# Shaping a helical minibinder against a Burkholderiales porin

How can a small helical protein satisfy a surface on which aromatic rings, exposed backbone and charged side chains lie close together? Covering nonpolar groups releases ordered water, but covering polar groups costs energy unless they find new partners. This site, on a porin from Burkholderiales, posed both problems for a 68-residue minibinder.

Target sequence: MKKVLLSMTLLALASTQAFAQSSVTLYGSVDAGVTYVTNERGGNNVRLDTGNRSPDRWGFRGVEDLGGNLKAIFVLENGFNLNDGSFKRSGVLFSRYAYVALSAPQGTLTLGHIPDFMYEYLRASSSGFLGSSYFFHPGNLDNQANQFQIDNAVKYETPAFHGLTLGVINGFGGQPGDFNAGRSYSFGARYANGPALLAAAYTVSNNRSFNLGQTLGLSSLLGQRLSANPAAPGATYAMFNADQTRSYGVSGRYTGSLFGPHAMYSNVKFTTPHGTASIWSAEGGLDTFLSPFDTVGVSYAYSKLDANHWNQFNLIYMHFLSKATTVYAAAAWQRAGGAAQFAVVNGLSPSNSNTQAVARIGLHHFF

Starting binder: MIDYLRELLEKAKSNGSDSRKNFFMAMQLLYIEMIEMEESGDHDDEEREQLDDIFEEIIDIYEELEEQ

Predicted starting complex, target first:
Amino acid sequence: MKKVLLSMTLLALASTQAFAQSSVTLYGSVDAGVTYVTNERGGNNVRLDTGNRSPDRWGFRGVEDLGGNLKAIFVLENGFNLNDGSFKRSGVLFSRYAYVALSAPQGTLTLGHIPDFMYEYLRASSSGFLGSSYFFHPGNLDNQANQFQIDNAVKYETPAFHGLTLGVINGFGGQPGDFNAGRSYSFGARYANGPALLAAAYTVSNNRSFNLGQTLGLSSLLGQRLSANPAAPGATYAMFNADQTRSYGVSGRYTGSLFGPHAMYSNVKFTTPHGTASIWSAEGGLDTFLSPFDTVGVSYAYSKLDANHWNQFNLIYMHFLSKATTVYAAAAWQRAGGAAQFAVVNGLSPSNSNTQAVARIGLHHFF
Amino acid sequence: MIDYLRELLEKAKSNGSDSRKNFFMAMQLLYIEMIEMEESGDHDDEEREQLDDIFEEIIDIYEELEEQ
Repeated sequence: MKKVLLSMTLLALASTQAFAQSSVTLYGSVDAGVTYVTNERGGNNVRLDTGNRSPDRWGFRGVEDLGGNLKAIFVLENGFNLNDGSFKRSGVLFSRYAYVALSAPQGTLTLGHIPDFMYEYLRASSSGFLGSSYFFHPGNLDNQANQFQIDNAVKYETPAFHGLTLGVINGFGGQPGDFNAGRSYSFGARYANGPALLAAAYTVSNNRSFNLGQTLGLSSLLGQRLSANPAAPGATYAMFNADQTRSYGVSGRYTGSLFGPHAMYSNVKFTTPHGTASIWSAEGGLDTFLSPFDTVGVSYAYSKLDANHWNQFNLIYMHFLSKATTVYAAAAWQRAGGAAQFAVVNGLSPSNSNTQAVARIGLHHFF
Repeated sequence: MIDYLRELLEKAKSNGSDSRKNFFMAMQLLYIEMIEMEESGDHDDEEREQLDDIFEEIIDIYEELEEQ
């Protein structure tokens, strides 16, 4: 009895010390809704779609105070599909983020699997920020949906100085004898002052592949066959391979007393042995809160790749049941034109026509 | 941003001609800041507590406006 009680006491004390040694927070976000699409590969479609207003995720963030205004930080963030519990990326546990960092008054050094600055600095001015992932640009090639992270990364970010933050990332390819094979790098500048937010970002990635038949509805690009018919019911897709992908963007948001205007421009260039191709997007939108519990957002985007172009109108209403829980209705309509035969709203399969519309009622909760 | 939000709310509580405008600006900025914090994975407990205090103040002001 006394030996058991002493052992339990010592274990309890050790456990208490473990809790007091670090701040570790479990967090996440879940989103599900019913989506209607007018045309996915030739048919209308009603389905449960998940991770739309915000990606489905859970993670841990830890902070250790090292003294002298120095902190150690870690983040491990999983991505998943709420509809069936599967990994967002098959076989990848922390597909969104996995990193350690040191934070000091001189800035923050981060090592691991991290987003680029196209996402990190531009996202808050995008139509999808107070909106739906359907509102992002075709193919998510400018990474506003954070579907691309830089592996093997070293990041440095300055402290904010008069509202300005600068950042640099190098992602090592790790290929013996070839420093640039598989390498990525990114730069960012972010200015935040009161109601105003401005940002610019630039990312280069070597040796990336893209499913452009699926995500843009293209049959070919730069001499690469992608799909015989990307909008057919049984369509198959080959990956588009780029020796280099370069993206840049500029964005801004101003929060006024009635409306919150926002705008963004992005440009993504693919380089192959057979030449180059660029896709650019320009968007603008307005958000407003009708009350502490009700928001409305509208936006419009234009994207162009050579003779292909896409126009999209977006609308969302969000009702906050609490700080953490939102019900919403979202809609988008896209028209493909010029050489583009098929509309493809981000996150959907190609339409077999030059238009595609989507409507959704969803529920979002973060913890 | 916390200081700016508190400044806007102080102006919103005054009987000045811009009270309603400052209230709605503060409300919009609060939600933008909260969503950005959630999306970045940045869970600074002190900053979160300050944003929560500001949210409750916004709700109190809004309820008083509805009673008028």

All structures and outcomes here were computed, and no affinity was measured. Each candidate was built on the current lead, initially the starting binder, and compared with it. Substitutions always refer to the binder.

## M25R/I32D/I59P/Y62M

M25R/I32D/I59P/Y62M deserved a look because it severely impaired predicted binding. The model could not place this candidate reliably, so its contacts were unknown. In the lead, M25 had rested on target G256 and S257, I32 on F129, L130 and R253, and I59 and Y62 on P292 and F293. A proline within helix 3 or a charge beside nonpolar groups could have been costly, but the causes could not be separated.

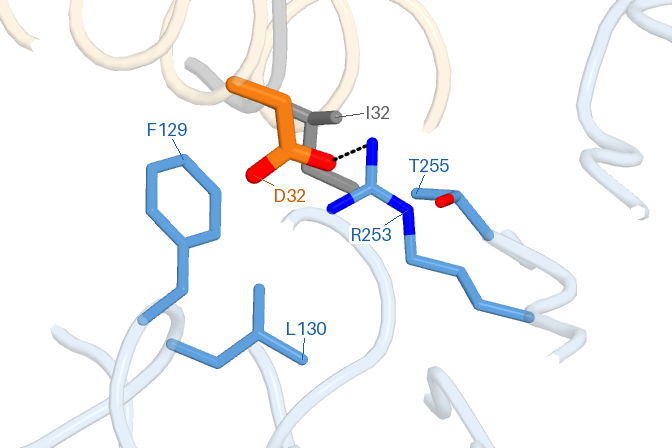
I32D is shown near target F129, L130 and R253, with the old side chain gray, the new one orange and target residues blue. The close-ups each come from a single predicted structure, whose polar contacts are dashed; the text follows the consensus of the predictions, so the two can differ.

## F23W/L29I/H43T

The predicted effect of F23W/L29I/H43T on binding was negative. W23 leaned more fully on target P292, and I29 kept leucine's contacts with P195 and T255. In the binder's loop, T43 stayed against target R61 but exchanged Y27 for I73. Binder Y31 also lost its packing and backbone hydrogen bond to P292, suggesting that the local gain came with a poorer fit nearby.

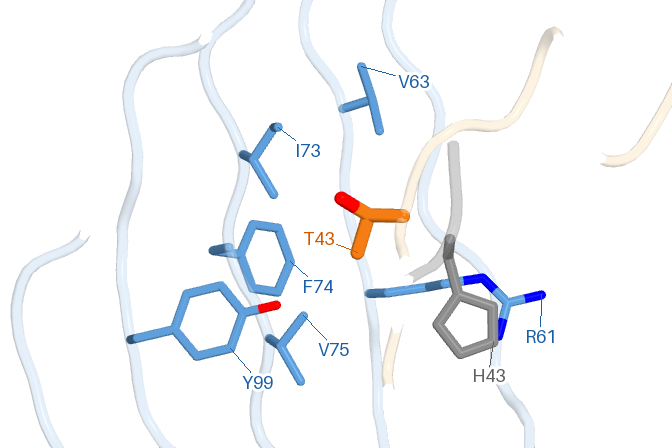
H43T is shown near target R61, I73 and V75, with the old binder superimposed on the new pose.

## Y4R/I32L

For this binder, Y4R/I32L greatly hindered predicted binding. Y4, in helix 1, had covered target G194 and P195, whereas R4 found no stable partner. L32 kept isoleucine's neighbors. Trading a ring for a flexible, charged chain was the more obvious suspect, although leucine's different shape could have contributed.

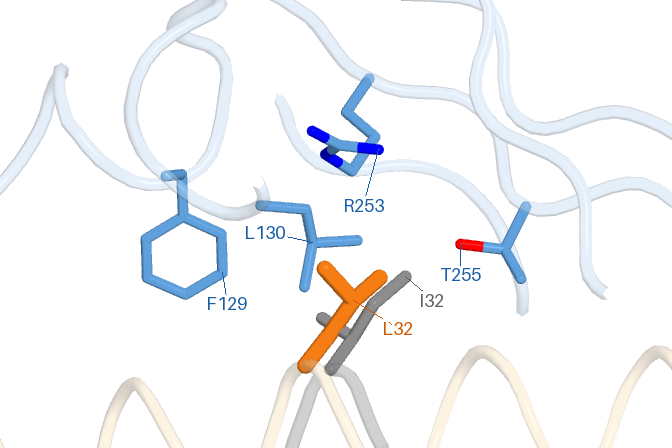
I32L is shown beside target F129, L130, R253 and T255.

## M25Q/F55Y

M25Q/F55Y merited attention because it improved predicted binding. Q25, in helix 2, retained methionine's packing on target G256 and S257 and added a hydrogen bond to the T255 backbone. Y55, in helix 3, lay against target K323 as phenylalanine had. An amide of similar length to methionine plausibly suited the exposed backbone, though neither substitution was tested alone. This candidate became the current lead.

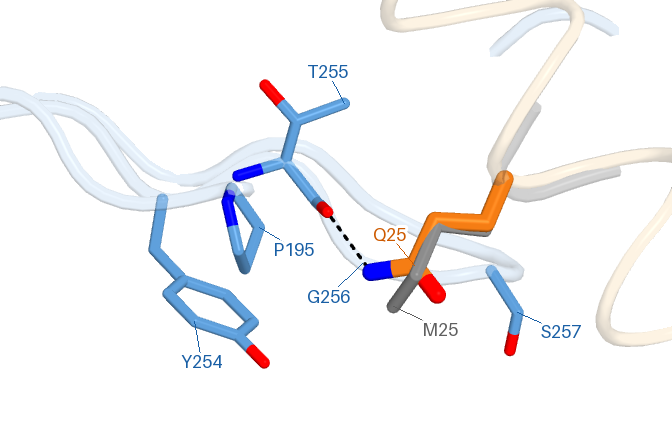
M25Q is shown beside target T255, G256 and S257.

## Y4F/F24I/I35K/G41S

The effect of Y4F/F24I/I35K/G41S on modelled binding was positive. G41 had only grazed the target, but S41 nestled against Y97 and P115 and hydrogen-bonded to Y99 and E120. K35 kept isoleucine's contact with target F129 and bonded to the backbones of R53 and F129, despite the nearby positive charge of R53. F4 preserved tyrosine's packing, and I24 settled on target P292. The added polar contacts may have driven the gain, and all four substitutions were carried forward.

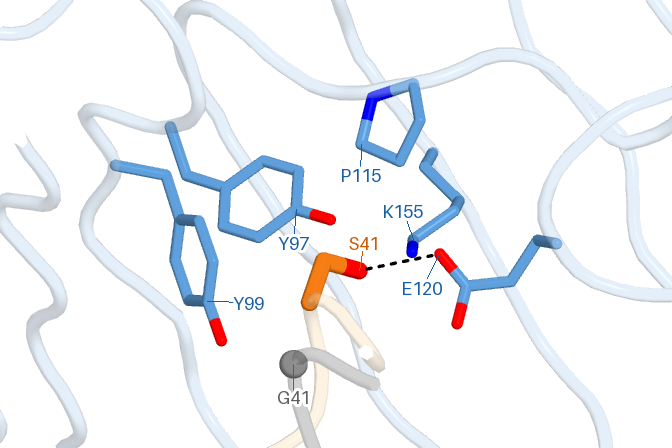
G41S is shown among target Y97, Y99, P115, E120 and K155.

## I32N/R48L

For this binder, I32N/R48L was predicted to be binding-neutral. N32 gave up packing on target L130, while L48 removed a positive charge near target R61. Binder E33 lost its salt bridge to R253. Relief from repulsion may have offset the losses, or neither position mattered much. The lead was retained.

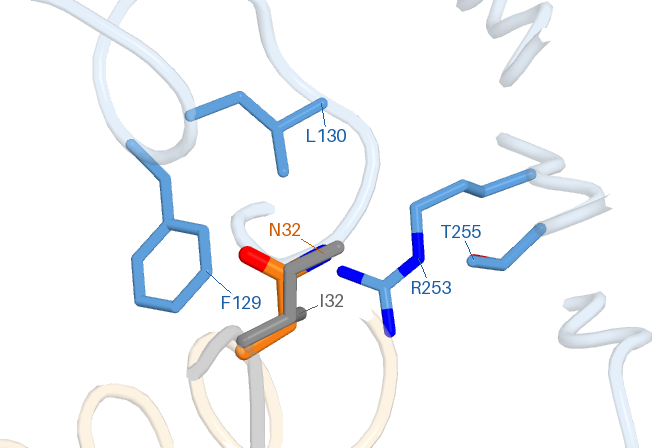
I32N is shown near target F129, L130 and R253.

## F4Y/E36T

F4Y/E36T was worth examining because it left predicted binding essentially unchanged. Either ring at position 4 covered target G194 and P195. T36 kept the backbone hydrogen bond to target R123 but lost the salt bridge to it and the packing on F129. E36 had also sat near the like-charged target E120, so its attraction and repulsion may have roughly cancelled.

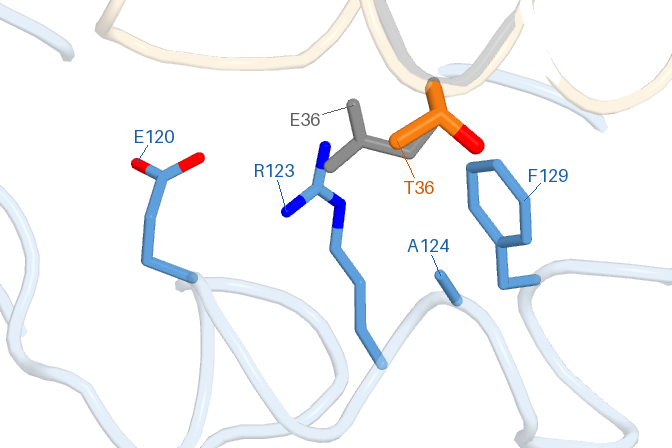
E36T is shown with target E120, R123, A124 and F129.

## Y31N/S40G/E56D

The computed effect of Y31N/S40G/E56D on binding was neutral. N31 still touched target F320 but no longer reached K323, and G40 lost serine's hydrogen bond to target E120. Position 56 had no lasting contact with either acid. Apparently this lead could spare both the ring at 31 and the hydroxyl at 40.

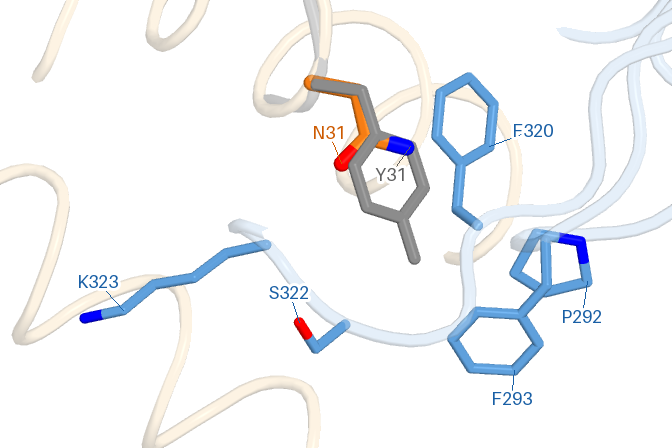
Y31N is shown near target P292, F320 and K323.

## F4I/I24M/Y31F/H43R

For this binder, F4I/I24M/Y31F/H43R made little difference to predicted binding. I4 touched only target G194, M24 moved from P292 to S257, and F31 traded K323 for F289 and P292. R43 gave up histidine's hydrogen bonds to target Y27 and E77 but formed others with R61 and F367. Contacts seemed to be redistributed without a net benefit.

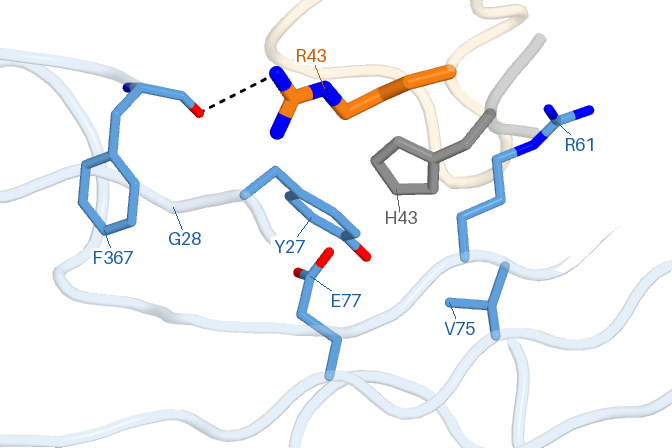
H43R is shown among target Y27, R61, E77 and F367.

## E38K/E39K/R48L/D52T

E38K/E39K/R48L/D52T was instructive because it sharply impaired predicted binding. At the end of helix 2, E38 had engaged target R57 and F366, while E39 had formed a salt bridge with R123, hydrogen-bonded to S54, Y97 and Y119, and packed on F129. The lysines lost all of this, lying near target Y27 instead. T52 also surrendered a salt bridge to target K323, and L48 made no steady contact. Reversing charges beside target arginines was the likeliest cause.

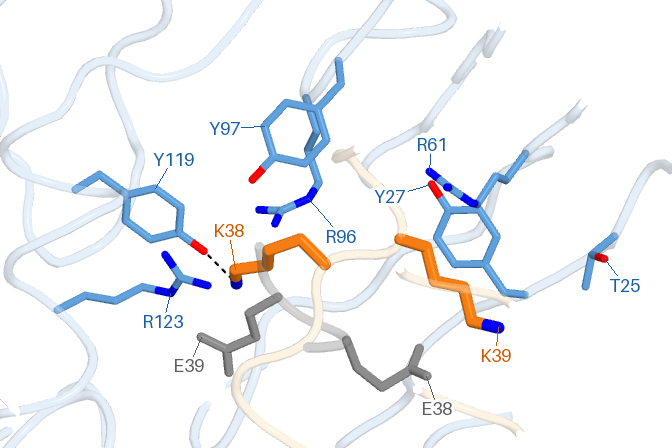
E39K and E38K are shown with target Y27, Y97, Y119 and R123, the old binder being overlaid on the new pose.

## F23A/H43P/D52A

The predicted effect of F23A/H43P/D52A on binding was positive. Yet A23 left target P292, P43 kept only its packing on Y27, and A52 replaced a salt bridge to K323 with simple contact. Elsewhere, binder E36 and D42 gained salt bridges to target R253 and R61, respectively. Proline may have stiffened the loop in a useful shape, but the contacts did not clearly explain the gain. This candidate became the current lead.

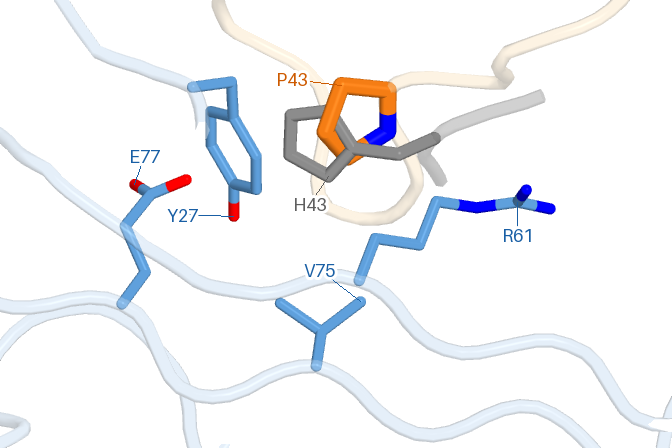
H43P is shown near target Y27, R61, V75 and E77.

## K35I/E39W/D42S/Y55R

For this binder, K35I/E39W/D42S/Y55R strongly hindered modelled binding. I35 lost lysine's bonds to the target backbone. W39 packed on target Y119 and F129 but could not pair with R123, and S42 lost the salt bridge to R61. R55 kept contact with target K323 but not S322. Once again, removing acids from a basic surface accompanied a large decline, and added aromatic packing apparently did not compensate.

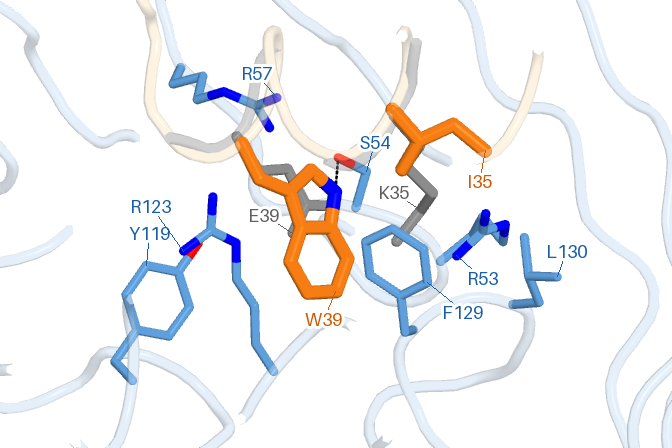
E39W and K35I are shown with target R53, Y119, R123 and F129.

## M34Y/D42E

M34Y/D42E repaid a look because it barely moved predicted binding. Y34 kept methionine's contact with target K323 and also reached F366. The longer E42 switched its salt bridge from target R61 to K155, which brought it near the like-charged E157. The new contacts perhaps only balanced that cost, and the lead stayed.

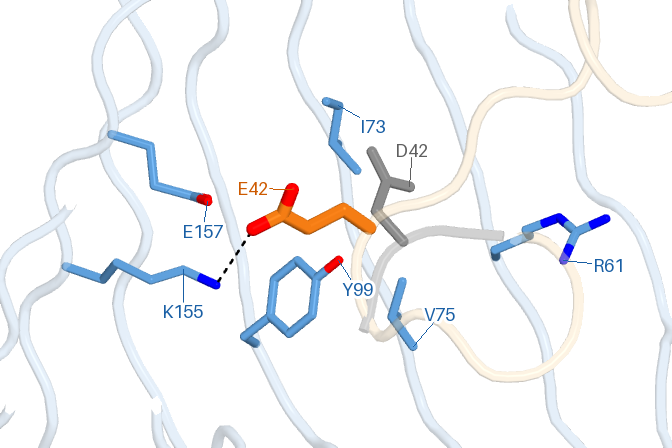
D42E is shown with target R61, K155 and E157.

## F4L/Q25F/E36L/E38N

The effect of F4L/Q25F/E36L/E38N on computed binding was negative. L4 preserved the existing packing, but F25 could not hydrogen-bond to the target T255 backbone. L36 still lay on target A124 and F129 without the salt bridges to R190 and R253. N38 kept R57 and F366 as partners but carried no charge. Since E36T had been tolerated in an earlier lead, the decline may have reflected several polar losses together.

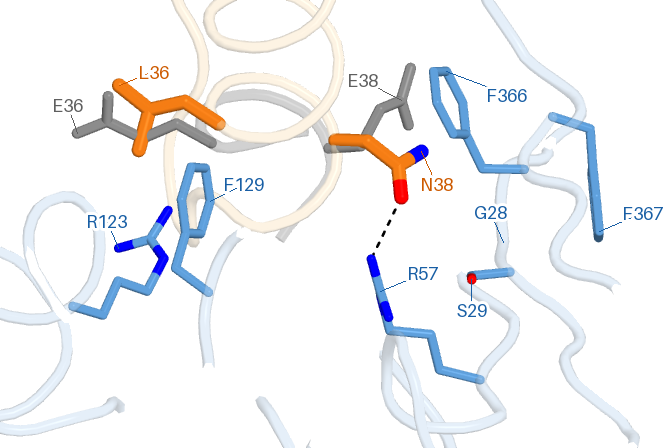
E36L and E38N are shown with target R57, R123, F129 and F366.

## E38L/S41Q/A52D

For this binder, E38L/S41Q/A52D hindered predicted binding. L38 stayed on target F366 but lost the backbone hydrogen bond to R57. The bulkier Q41 kept most of serine's partners, though not target K155. D52 touched target K323 without recovering its former salt bridge. A poorer polar fit around 38 and 41 was a plausible explanation.

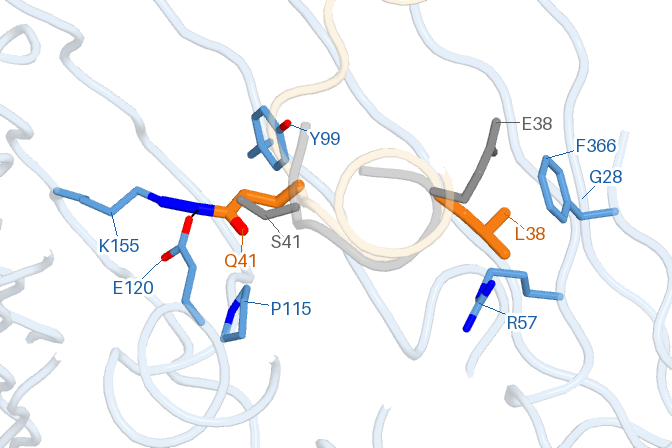
S41Q and E38L are shown with target R57, E120, K155 and F366.

## F4Y/Y31F/K35G

F4Y/Y31F/K35G warranted attention because it left predicted binding about the same. Y4 matched phenylalanine's contacts, and F31 added target F293 to F320 and K323. G35 lost the hydrogen bonds to target R53 and F129 and nearly all its packing. Lysine's contacts therefore seemed dispensable here, unless the other substitutions masked their loss.

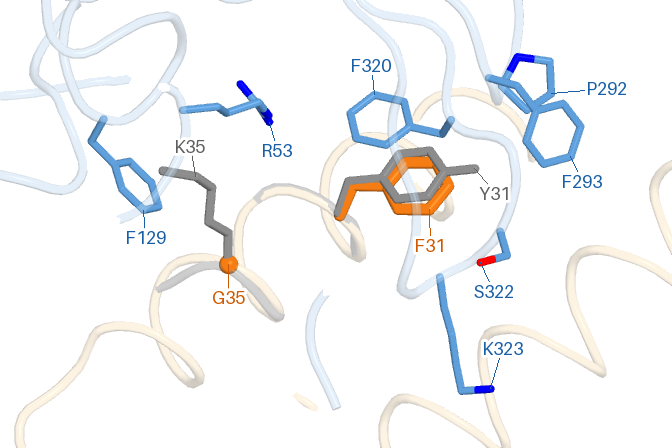
Y31F and K35G are shown with target R53, F129, F293 and F320.

## What this target asked of a binder

The best design overall carried Y4F/F23A/F24I/M25Q/I35K/G41S/H43P/D52A/F55Y. Its interface was confidently modelled, and its predicted binding was far better than that of the starting binder.

Final binder: MIDFLRELLEKAKSNGSDSRKNAIQAMQLLYIEMKEMEESSDPDDEEREQLADIYEEIIDIYEELEEQ

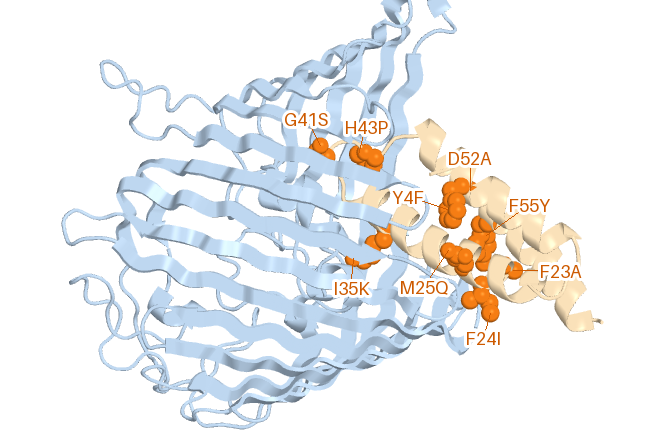
The final complex is shown with the target pale blue, the binder pale orange and side chains that differ from the start as orange spheres.

Helix 2 and the following loop carried most of the interface. Because substitutions always came in groups, preferences at single positions remained inferences.

The predictions favored acids facing the target's basic residues, especially binder E39 at R123 and E38 beside R57, supported by E33 and E36 at R253 and an acid at 42. They also favored polar groups that fitted closely, with Q25 against the target's T255 backbone and the small S41 near E120 and K155. Nonpolar packing completed the site: an aromatic or aliphatic residue at binder position 4 by G194 and P195, and I24, M27, I59 and Y62 around P292 and F293. Alanine at 23 and 52, proline at 43 and tyrosine at 55 belonged to improved combinations, while positions 31 and 35 accepted much smaller side chains.

The predictions argued against combinations that removed or reversed the charges at 38 and 39, put arginine at 4, placed proline within helix 3, or exchanged well-paired polar groups for nonpolar bulk.